The target is an antibiotic biosynthesis monooxygenase from Actinomycetes, possibly a single domain of it: MTVIYRVDKFVVPEQARDQFWTNVRWTHSVLRSQPGFLDDVLLEKQSGPGRFNIVTIVRWSSTDDLTAAGTAVEKAHHAAAFQPAEFFRSAGIEADLGNYIAAQP

The starting binder is a nanobody: QVKLEESGGGLVQAGGSLRLSCAASGSTSSLVLMGWFRQAPGKEREFVADILLENDSAYYADSVKGRFTIYRDNYKNTVYLQMNSLKPEDTAVYYCNAIEKKSKKDYWGQGTQVTVSS

Co-folded model of the target and the binder:
Amino acid sequence: MTVIYRVDKFVVPEQARDQFWTNVRWTHSVLRSQPGFLDDVLLEKQSGPGRFNIVTIVRWSSTDDLTAAGTAVEKAHHAAAFQPAEFFRSAGIEADLGNYIAAQP
Amino acid sequence: QVKLEESGGGLVQAGGSLRLSCAASGSTSSLVLMGWFRQAPGKEREFVADILLENDSAYYADSVKGRFTIYRDNYKNTVYLQMNSLKPEDTAVYYCNAIEKKSKKDYWGQGTQVTVSS
């Protein structure tokens, strides 16, 4: 079994912060209800020179479960007429999305 | 618009129990998530628990897991927080929160005080 780490990094402007977290709370509530969800960590930068000020991490038991959860979120967003890409664009939010596995250096 | 009214707060001794209620009124069919936050004096507001209205999936902060239970009644417009085995550190103003799907807007109640004495 290979645990998959979905890591999303964001540059969120101050004026978009509350709306961003509201969306994350909803989206992660959907993710937590999906098969294969292991845990999530929601991070806000306390210090340091990096440009991303928010990072969210979700661990999945398999790639298949991650993919199915993505479909469930898209379905929930569609049913609510919510377009995440449009929200990010209009709010000036930059996103860097990726799936990772634990490294064995 | 949506209005949230909390009730059920009060004074209780350590080890006791309280049940908070959050009644939602107005355009409630658009709500997707309801939950509870709390704020103690001099501290930041912190998450307590929430419930996904689609399927009643509940999620809890580590500090309350196993002691608090969030659930809904048959009317689906009222969310409860059953708080058992209360500790002095649970003393706070408890706020109901709800998220509306279309506007990405959330709503907050006015808060209800919970005080746990030793």

All structures and binding effects here are computed estimates, not measurements. Numbering runs sequentially along each chain, without an antibody scheme.

The nanobody sits mainly against a helical stretch of the target. From CDR1, Val32 meets target Trp26, and Leu33 meets Arg25 and Ser29. Framework Phe37 also touches Arg25. CDR2 covers target Ser29, Val30, Arg32 and Ser33, while CDR3 reaches Thr22, Arg25, Ala80 and Phe82. Every substitution is in the binder, and each variant is built on and compared with the incumbent, the best design so far.

Does E54S compromise recognition of the target?

Prediction: No, recognition is essentially unaffected. Neither glutamate nor serine at this CDR2 position makes a lasting target contact, which probably explains why the charge is dispensable. The incumbent stays.

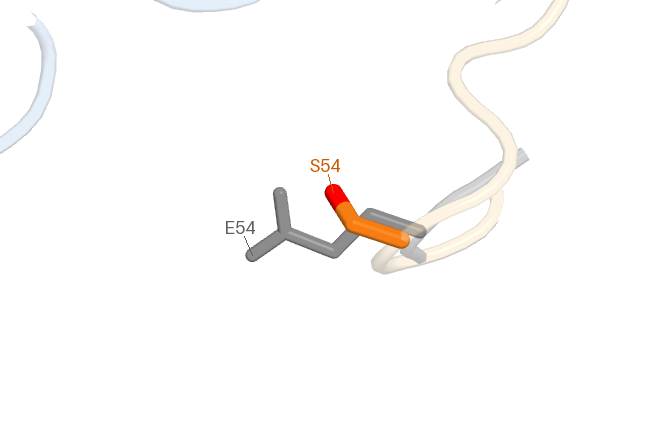
E54S, with the old side chain gray and the new one orange; target residues, blue in close-ups, are too distant to appear. The close-ups each come from a single predicted structure, whose polar contacts are dashed; the text counts only contacts that most of the models share.

Is the variant with K104F and D106E worth pursuing for binding?

Prediction: Yes, it binds better. In CDR3, Lys104 touches only target Phe82, whereas phenylalanine also lies against Thr22, Asn23 and Trp26. Asp106 just grazes Thr22, but the longer glutamate rests against it and forms a salt bridge with target Arg25. Binder Ser103 also gains a backbone hydrogen bond to target Gln19. Either substitution could account for the gain, and both carry forward.

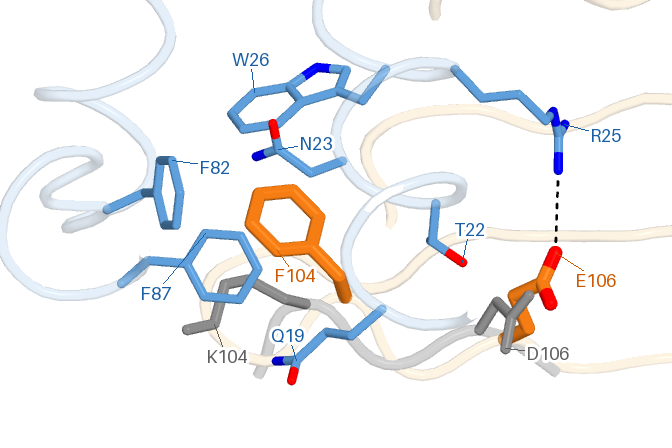
K104F and D106E with target Gln19, Thr22, Asn23, Arg25, Trp26 and Phe82.

If we introduce L52N, should we expect the binder to improve?

Prediction: Yes, improvement is expected. Leu52 in CDR2 leans on target Ser29 and Val30. Asparagine gives up Val30 but hydrogen-bonds to Ser29, and binder Ser57 gains a bond to that serine's backbone. A small amide seems to suit this polar spot. Asn52 joins the incumbent.

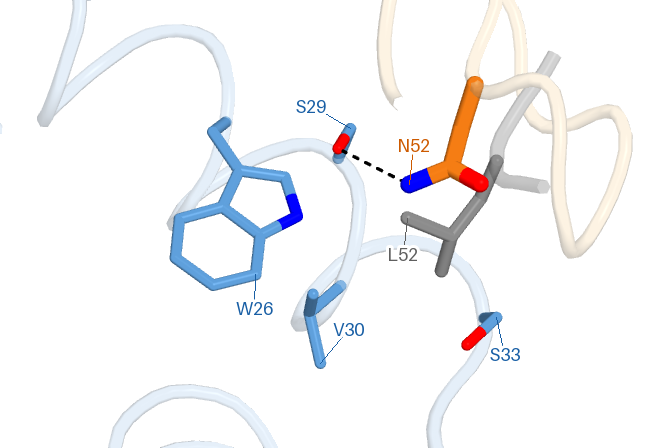
L52N with target Trp26, Ser29, Val30 and Ser33.

Say whether L33K raises binding.

Prediction: It doesn't; it lowers it sharply. Leu33 in CDR1 lies against target Arg25, and with lysine no reliable binding arrangement emerges. Losing the leucine's fit, or placing a positive charge beside arginine, may be responsible. The incumbent stays.

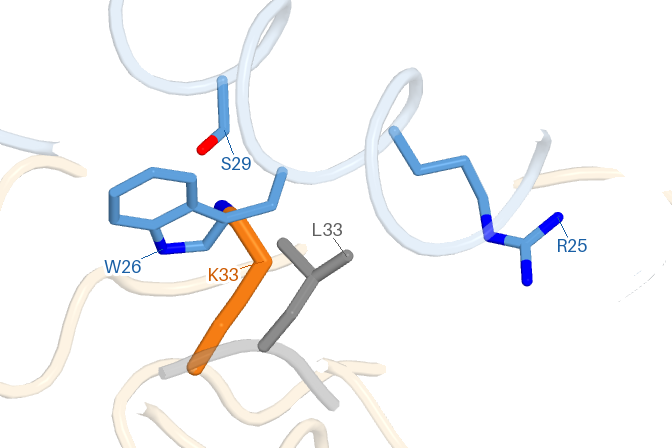
L33K with target Arg25, Trp26 and Ser29.

Assess whether L33A with N52L damages binding.

Prediction: It does; binding suffers badly. Alanine shortens the side chain facing target Arg25, and leucine cannot make Asn52's hydrogen bond to Ser29. The variant has no dependable placement and is dropped, with the blame undivided.

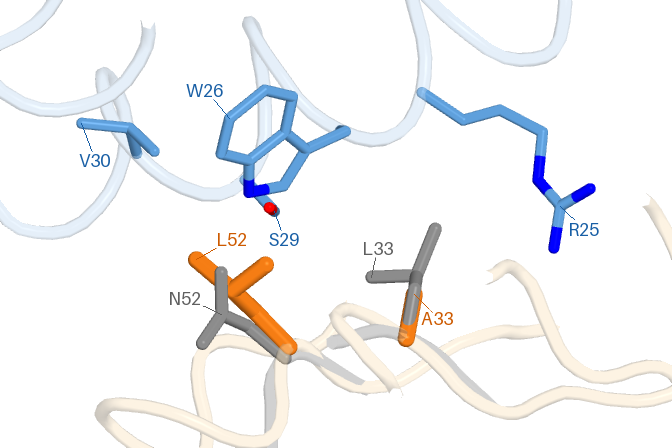
L33A and N52L, overlaid on the incumbent's pose, with target Arg25, Trp26, Ser29 and Val30.

What is the verdict on N52Q with E106H: a help, a hindrance or neither?

Prediction: A major hindrance. Glutamine lengthens the amide that bonds to target Ser29, while histidine removes the negative charge paired with Arg25. Either could explain why the docking becomes uncertain. Neither is kept.

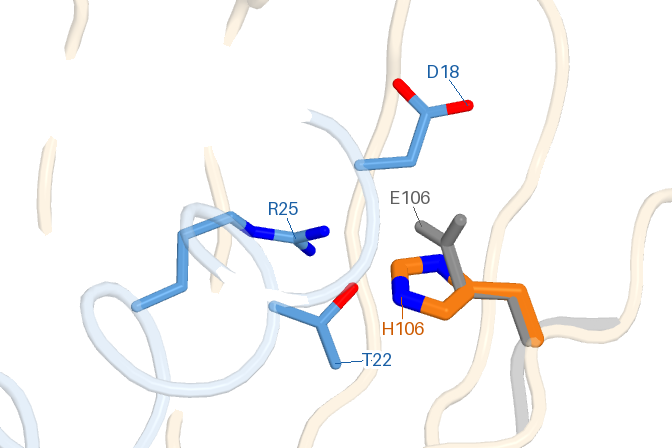
E106H, overlaid on the incumbent's pose, with target Asp18, Thr22 and Arg25.

Does S57N with Y59F compromise recognition?

Prediction: No, recognition is about the same. In CDR2, Ser57's bond to the target Ser29 backbone gives way to glancing asparagine contacts. Phe59 keeps the tyrosine's contact with target Arg32 but loses Leu42. A new backbone hydrogen bond between binder Lys102 and target Ala80 may compensate. The incumbent stays.

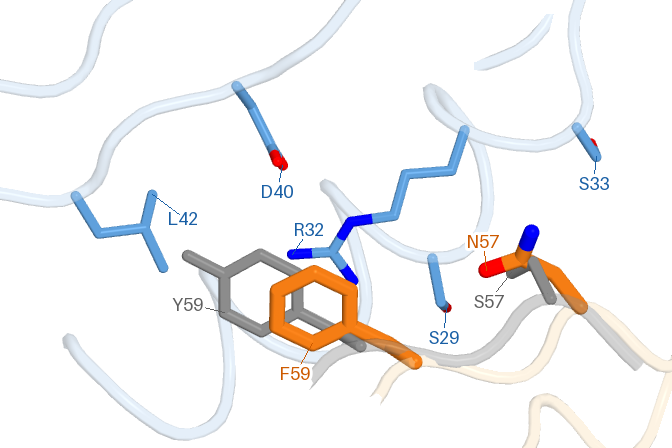
S57N and Y59F with target Ser29, Arg32, Ser33 and Leu42.

Is the variant with N52L and S57D worth pursuing for binding?

Prediction: No, it binds far worse. Both original residues hydrogen-bond to target Ser29. Leucine cannot, and aspartate is a poor hydrogen donor, which may explain why the variant finds no convincing position. It is discarded.

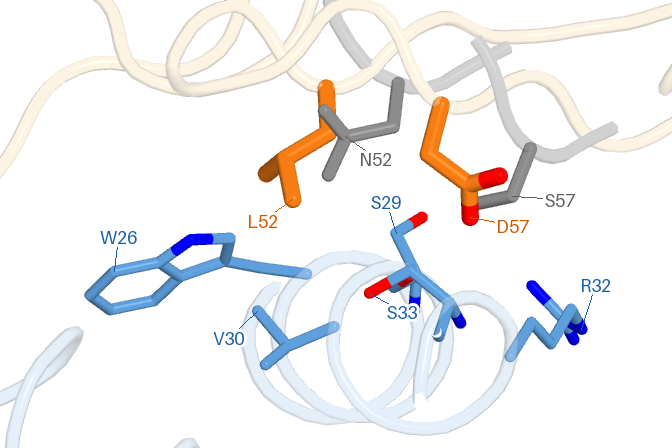
N52L and S57D with target Trp26, Ser29, Val30, Arg32 and Ser33.

If we introduce D50W and A58L, should we expect the binder to improve?

Prediction: No, expect a steep decline. In CDR2, Asp50 forms a salt bridge with target Arg25, while Ala58 only brushes Arg32. The variant's placement is unresolved. Trading the acid for a bulky ring is the likelier cause, though untested alone. The incumbent stays.

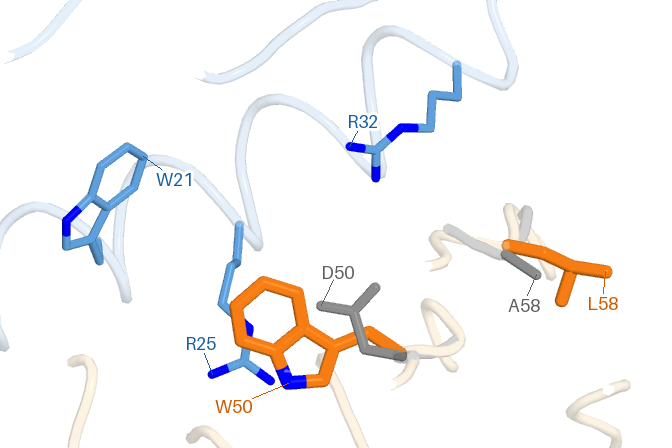
D50W and A58L, overlaid on the incumbent's pose, with target Trp21, Arg25 and Arg32.

Say whether N52R with N55Q raises binding.

Prediction: It doesn't; it lowers it greatly. Arg52 spreads across target Trp26, Ser29 and Val30 and hydrogen-bonds to Ser33 instead of Ser29. Gln55, also in CDR2, loses Asn55's bonds to Ser33 and the Ser29 backbone. The Asp50 salt bridge and Ser57 hydrogen bond vanish too. New contacts with target Trp26 and Ala80 apparently cannot replace this polar network, and the variant is dropped.

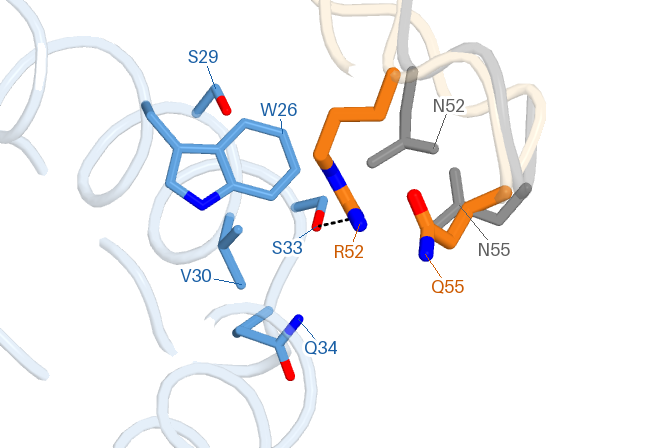
N52R and N55Q, with the old binder overlaid on the new pose, near target Trp26, Ser29, Val30 and Ser33.

Assess whether L33Y with K102Q damages binding.

Prediction: It does; binding suffers severely. Lys102 in CDR3 hardly meets target Ala80, so suspicion falls on the large tyrosine replacing Leu33 beside Arg25. With no trustworthy complex to inspect, crowding remains a guess. The incumbent stays.

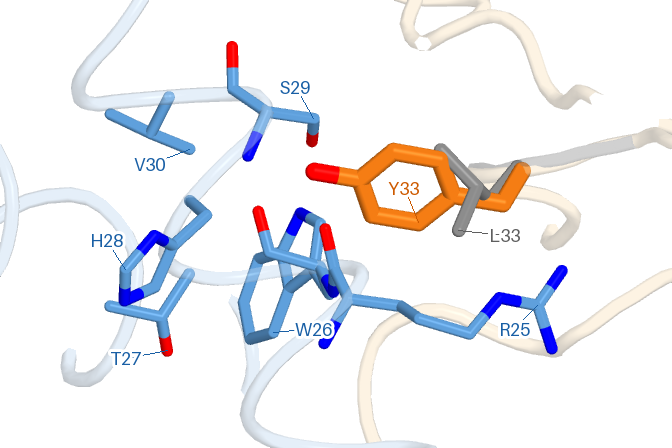
L33Y, overlaid on the incumbent's pose, with target Arg25, Trp26 and Ser29.

Is N52D with N97L a help, a hindrance or neither?

Prediction: A serious hindrance. Aspartate keeps Asn52's size but lacks its hydrogen-donating amide beside target Ser29. Leucine cannot reproduce the hydrogen bond from CDR3's Asn97 to target Arg25. Either loss could explain the ill-defined docking, and neither substitution is kept.

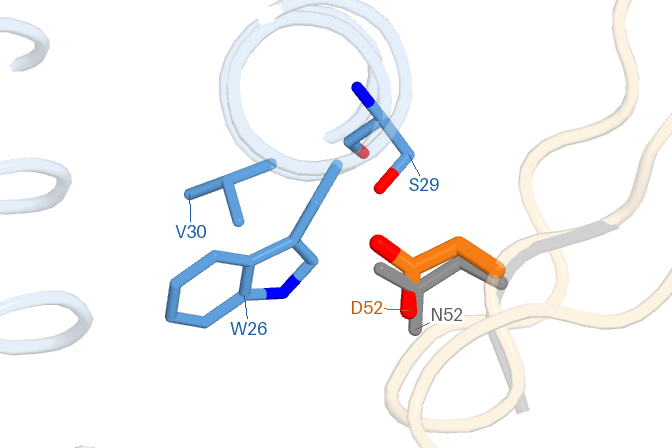
N52D, overlaid on the incumbent's pose, with target Trp26, Ser29 and Val30.

Does A58T with F104P compromise recognition?

Prediction: No, recognition improves. Thr58 skims target Arg32 as alanine does, and Pro104 retains the phenylalanine's partners, Thr22, Asn23, Trp26 and Phe82. Binder Lys101 newly reaches target Trp26. These similar contacts explain little, though proline may stiffen CDR3 in a useful shape. Both substitutions enter the incumbent.

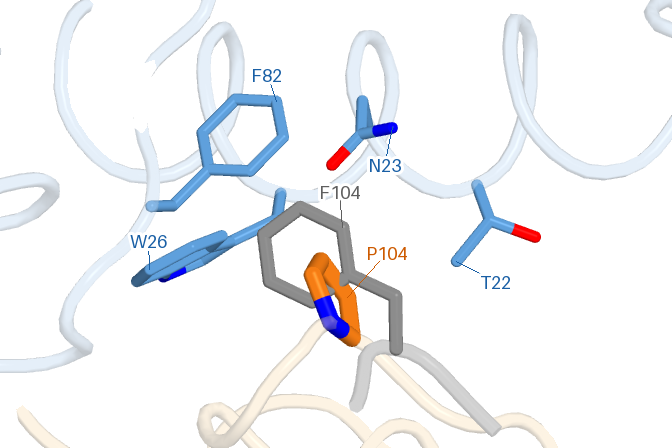
F104P with target Thr22, Asn23, Trp26 and Phe82.

Is the variant with V32I and D56G worth pursuing for binding?

Prediction: Not for binding; it is roughly unchanged. Isoleucine preserves Val32's nonpolar contact with target Trp26, and position 56 in CDR2 has no stable partner either way. Binder Ile99 loses target Arg25, and Lys101 loses Trp26 and Ala80, at little apparent cost. The incumbent stays.

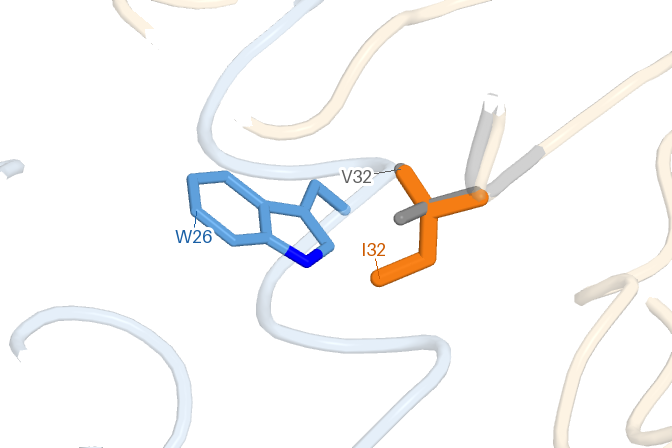
V32I with target Trp26.

If we introduce V32A and N97M, should we expect the binder to improve?

Prediction: No, expect a large decline. Alanine offers target Trp26 less surface than valine, and methionine is a poor replacement for Asn97's hydrogen bond to Arg25. No credible complex forms, and either could be responsible. The variant is dropped.

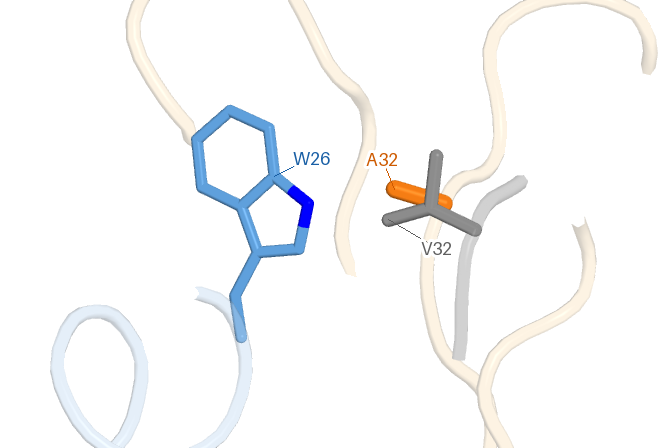
V32A with target Trp26.

Say whether V32I with E106D raises binding.

Prediction: It doesn't; it lowers it. Asp106 keeps glutamate's hydrogen bond and contact with target Thr22 but loses the Arg25 salt bridge. Ile32 now only grazes target Trp26 and Ser29, and binder Lys101 again loses Trp26 and Ala80. Since V32I is tolerated alongside D56G, the shorter acid is the likelier cause. The incumbent stays.

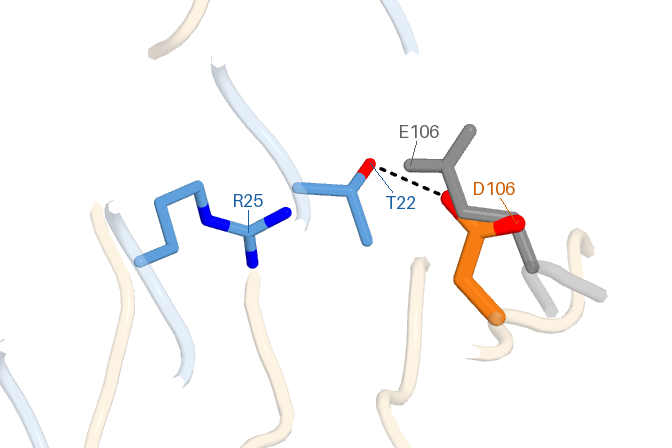
E106D with target Thr22 and Arg25.

Assess whether V32I with N52L damages binding.

Prediction: It does; binding suffers heavily. Ile32 still meets target Trp26, but Leu52 touches Val30 instead of bonding to Ser29. Binder Asp50 loses its salt bridge, and Asn55 loses its Ser29 bond and its close fit against Ser33. This suggests Asn52 supports the surrounding CDR2 contacts. The incumbent stays.

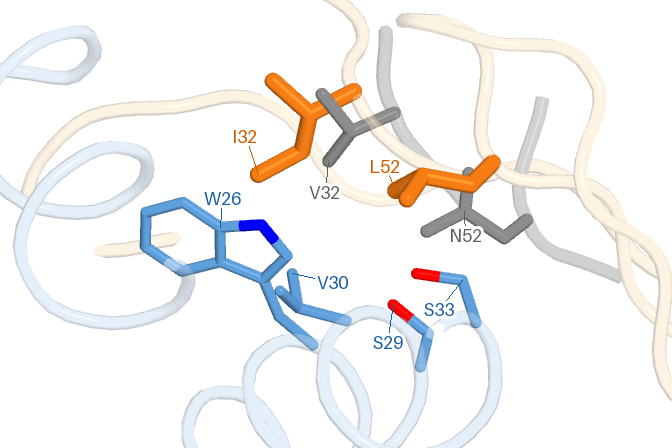
V32I and N52L with target Trp26, Ser29, Val30 and Ser33.

Is L33A a help, a hindrance or neither?

Prediction: A major hindrance. Trimming the leucine that lies against target Arg25 is enough by itself to leave the docking unreliable. Considering the lysine and tyrosine variants too, this spot seems to need a medium-sized nonpolar side chain. The incumbent stays.

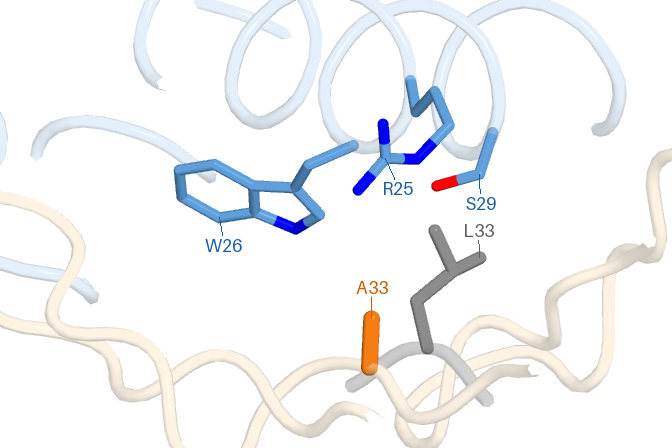
L33A with target Arg25, Trp26 and Ser29.

The best design carries L52N, A58T, K104P and D106E relative to the start. It has a confidently modelled interface and is predicted to bind far better.

Its sequence is: QVKLEESGGGLVQAGGSLRLSCAASGSTSSLVLMGWFRQAPGKEREFVADINLENDSTYYADSVKGRFTIYRDNYKNTVYLQMNSLKPEDTAVYYCNAIEKKSPKEYWGQGTQVTVSS

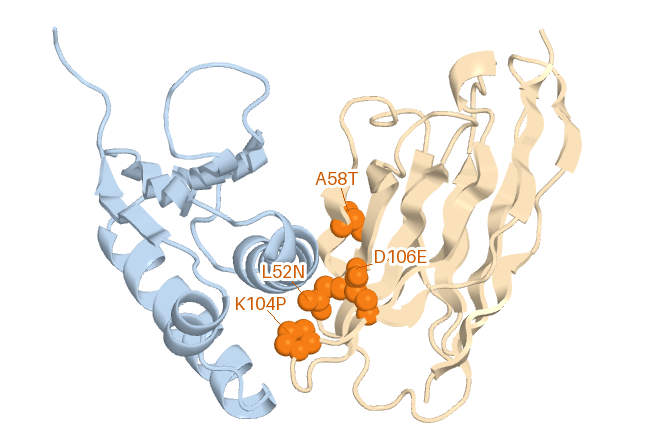
The final complex, with the target pale blue, the binder pale orange and side chains that differ from the start as orange spheres.

The predictions favor surrounding target Arg25 with binder acids at 50 and 106, preferably the longer glutamate at 106, a hydrogen-bonding Asn97, and nonpolar Leu33, Phe37 and Ile99. Around target Ser29 and Ser33, they favor small polar side chains, especially Asn52, supported by Asn55 and Ser57. Target Trp26 and its neighbors suit valine or isoleucine at binder position 32 and a nonpolar ring at 104, where the best design has proline. Binder positions 54 and 56 appear permissive.

The predictions argue against shrinking, enlarging or charging Leu33, replacing Asn52, or removing the polar partners of target Arg25. Much of this evidence comes from paired substitutions, so it is firmest for Leu33 and Asn52, the interface positions tested alone.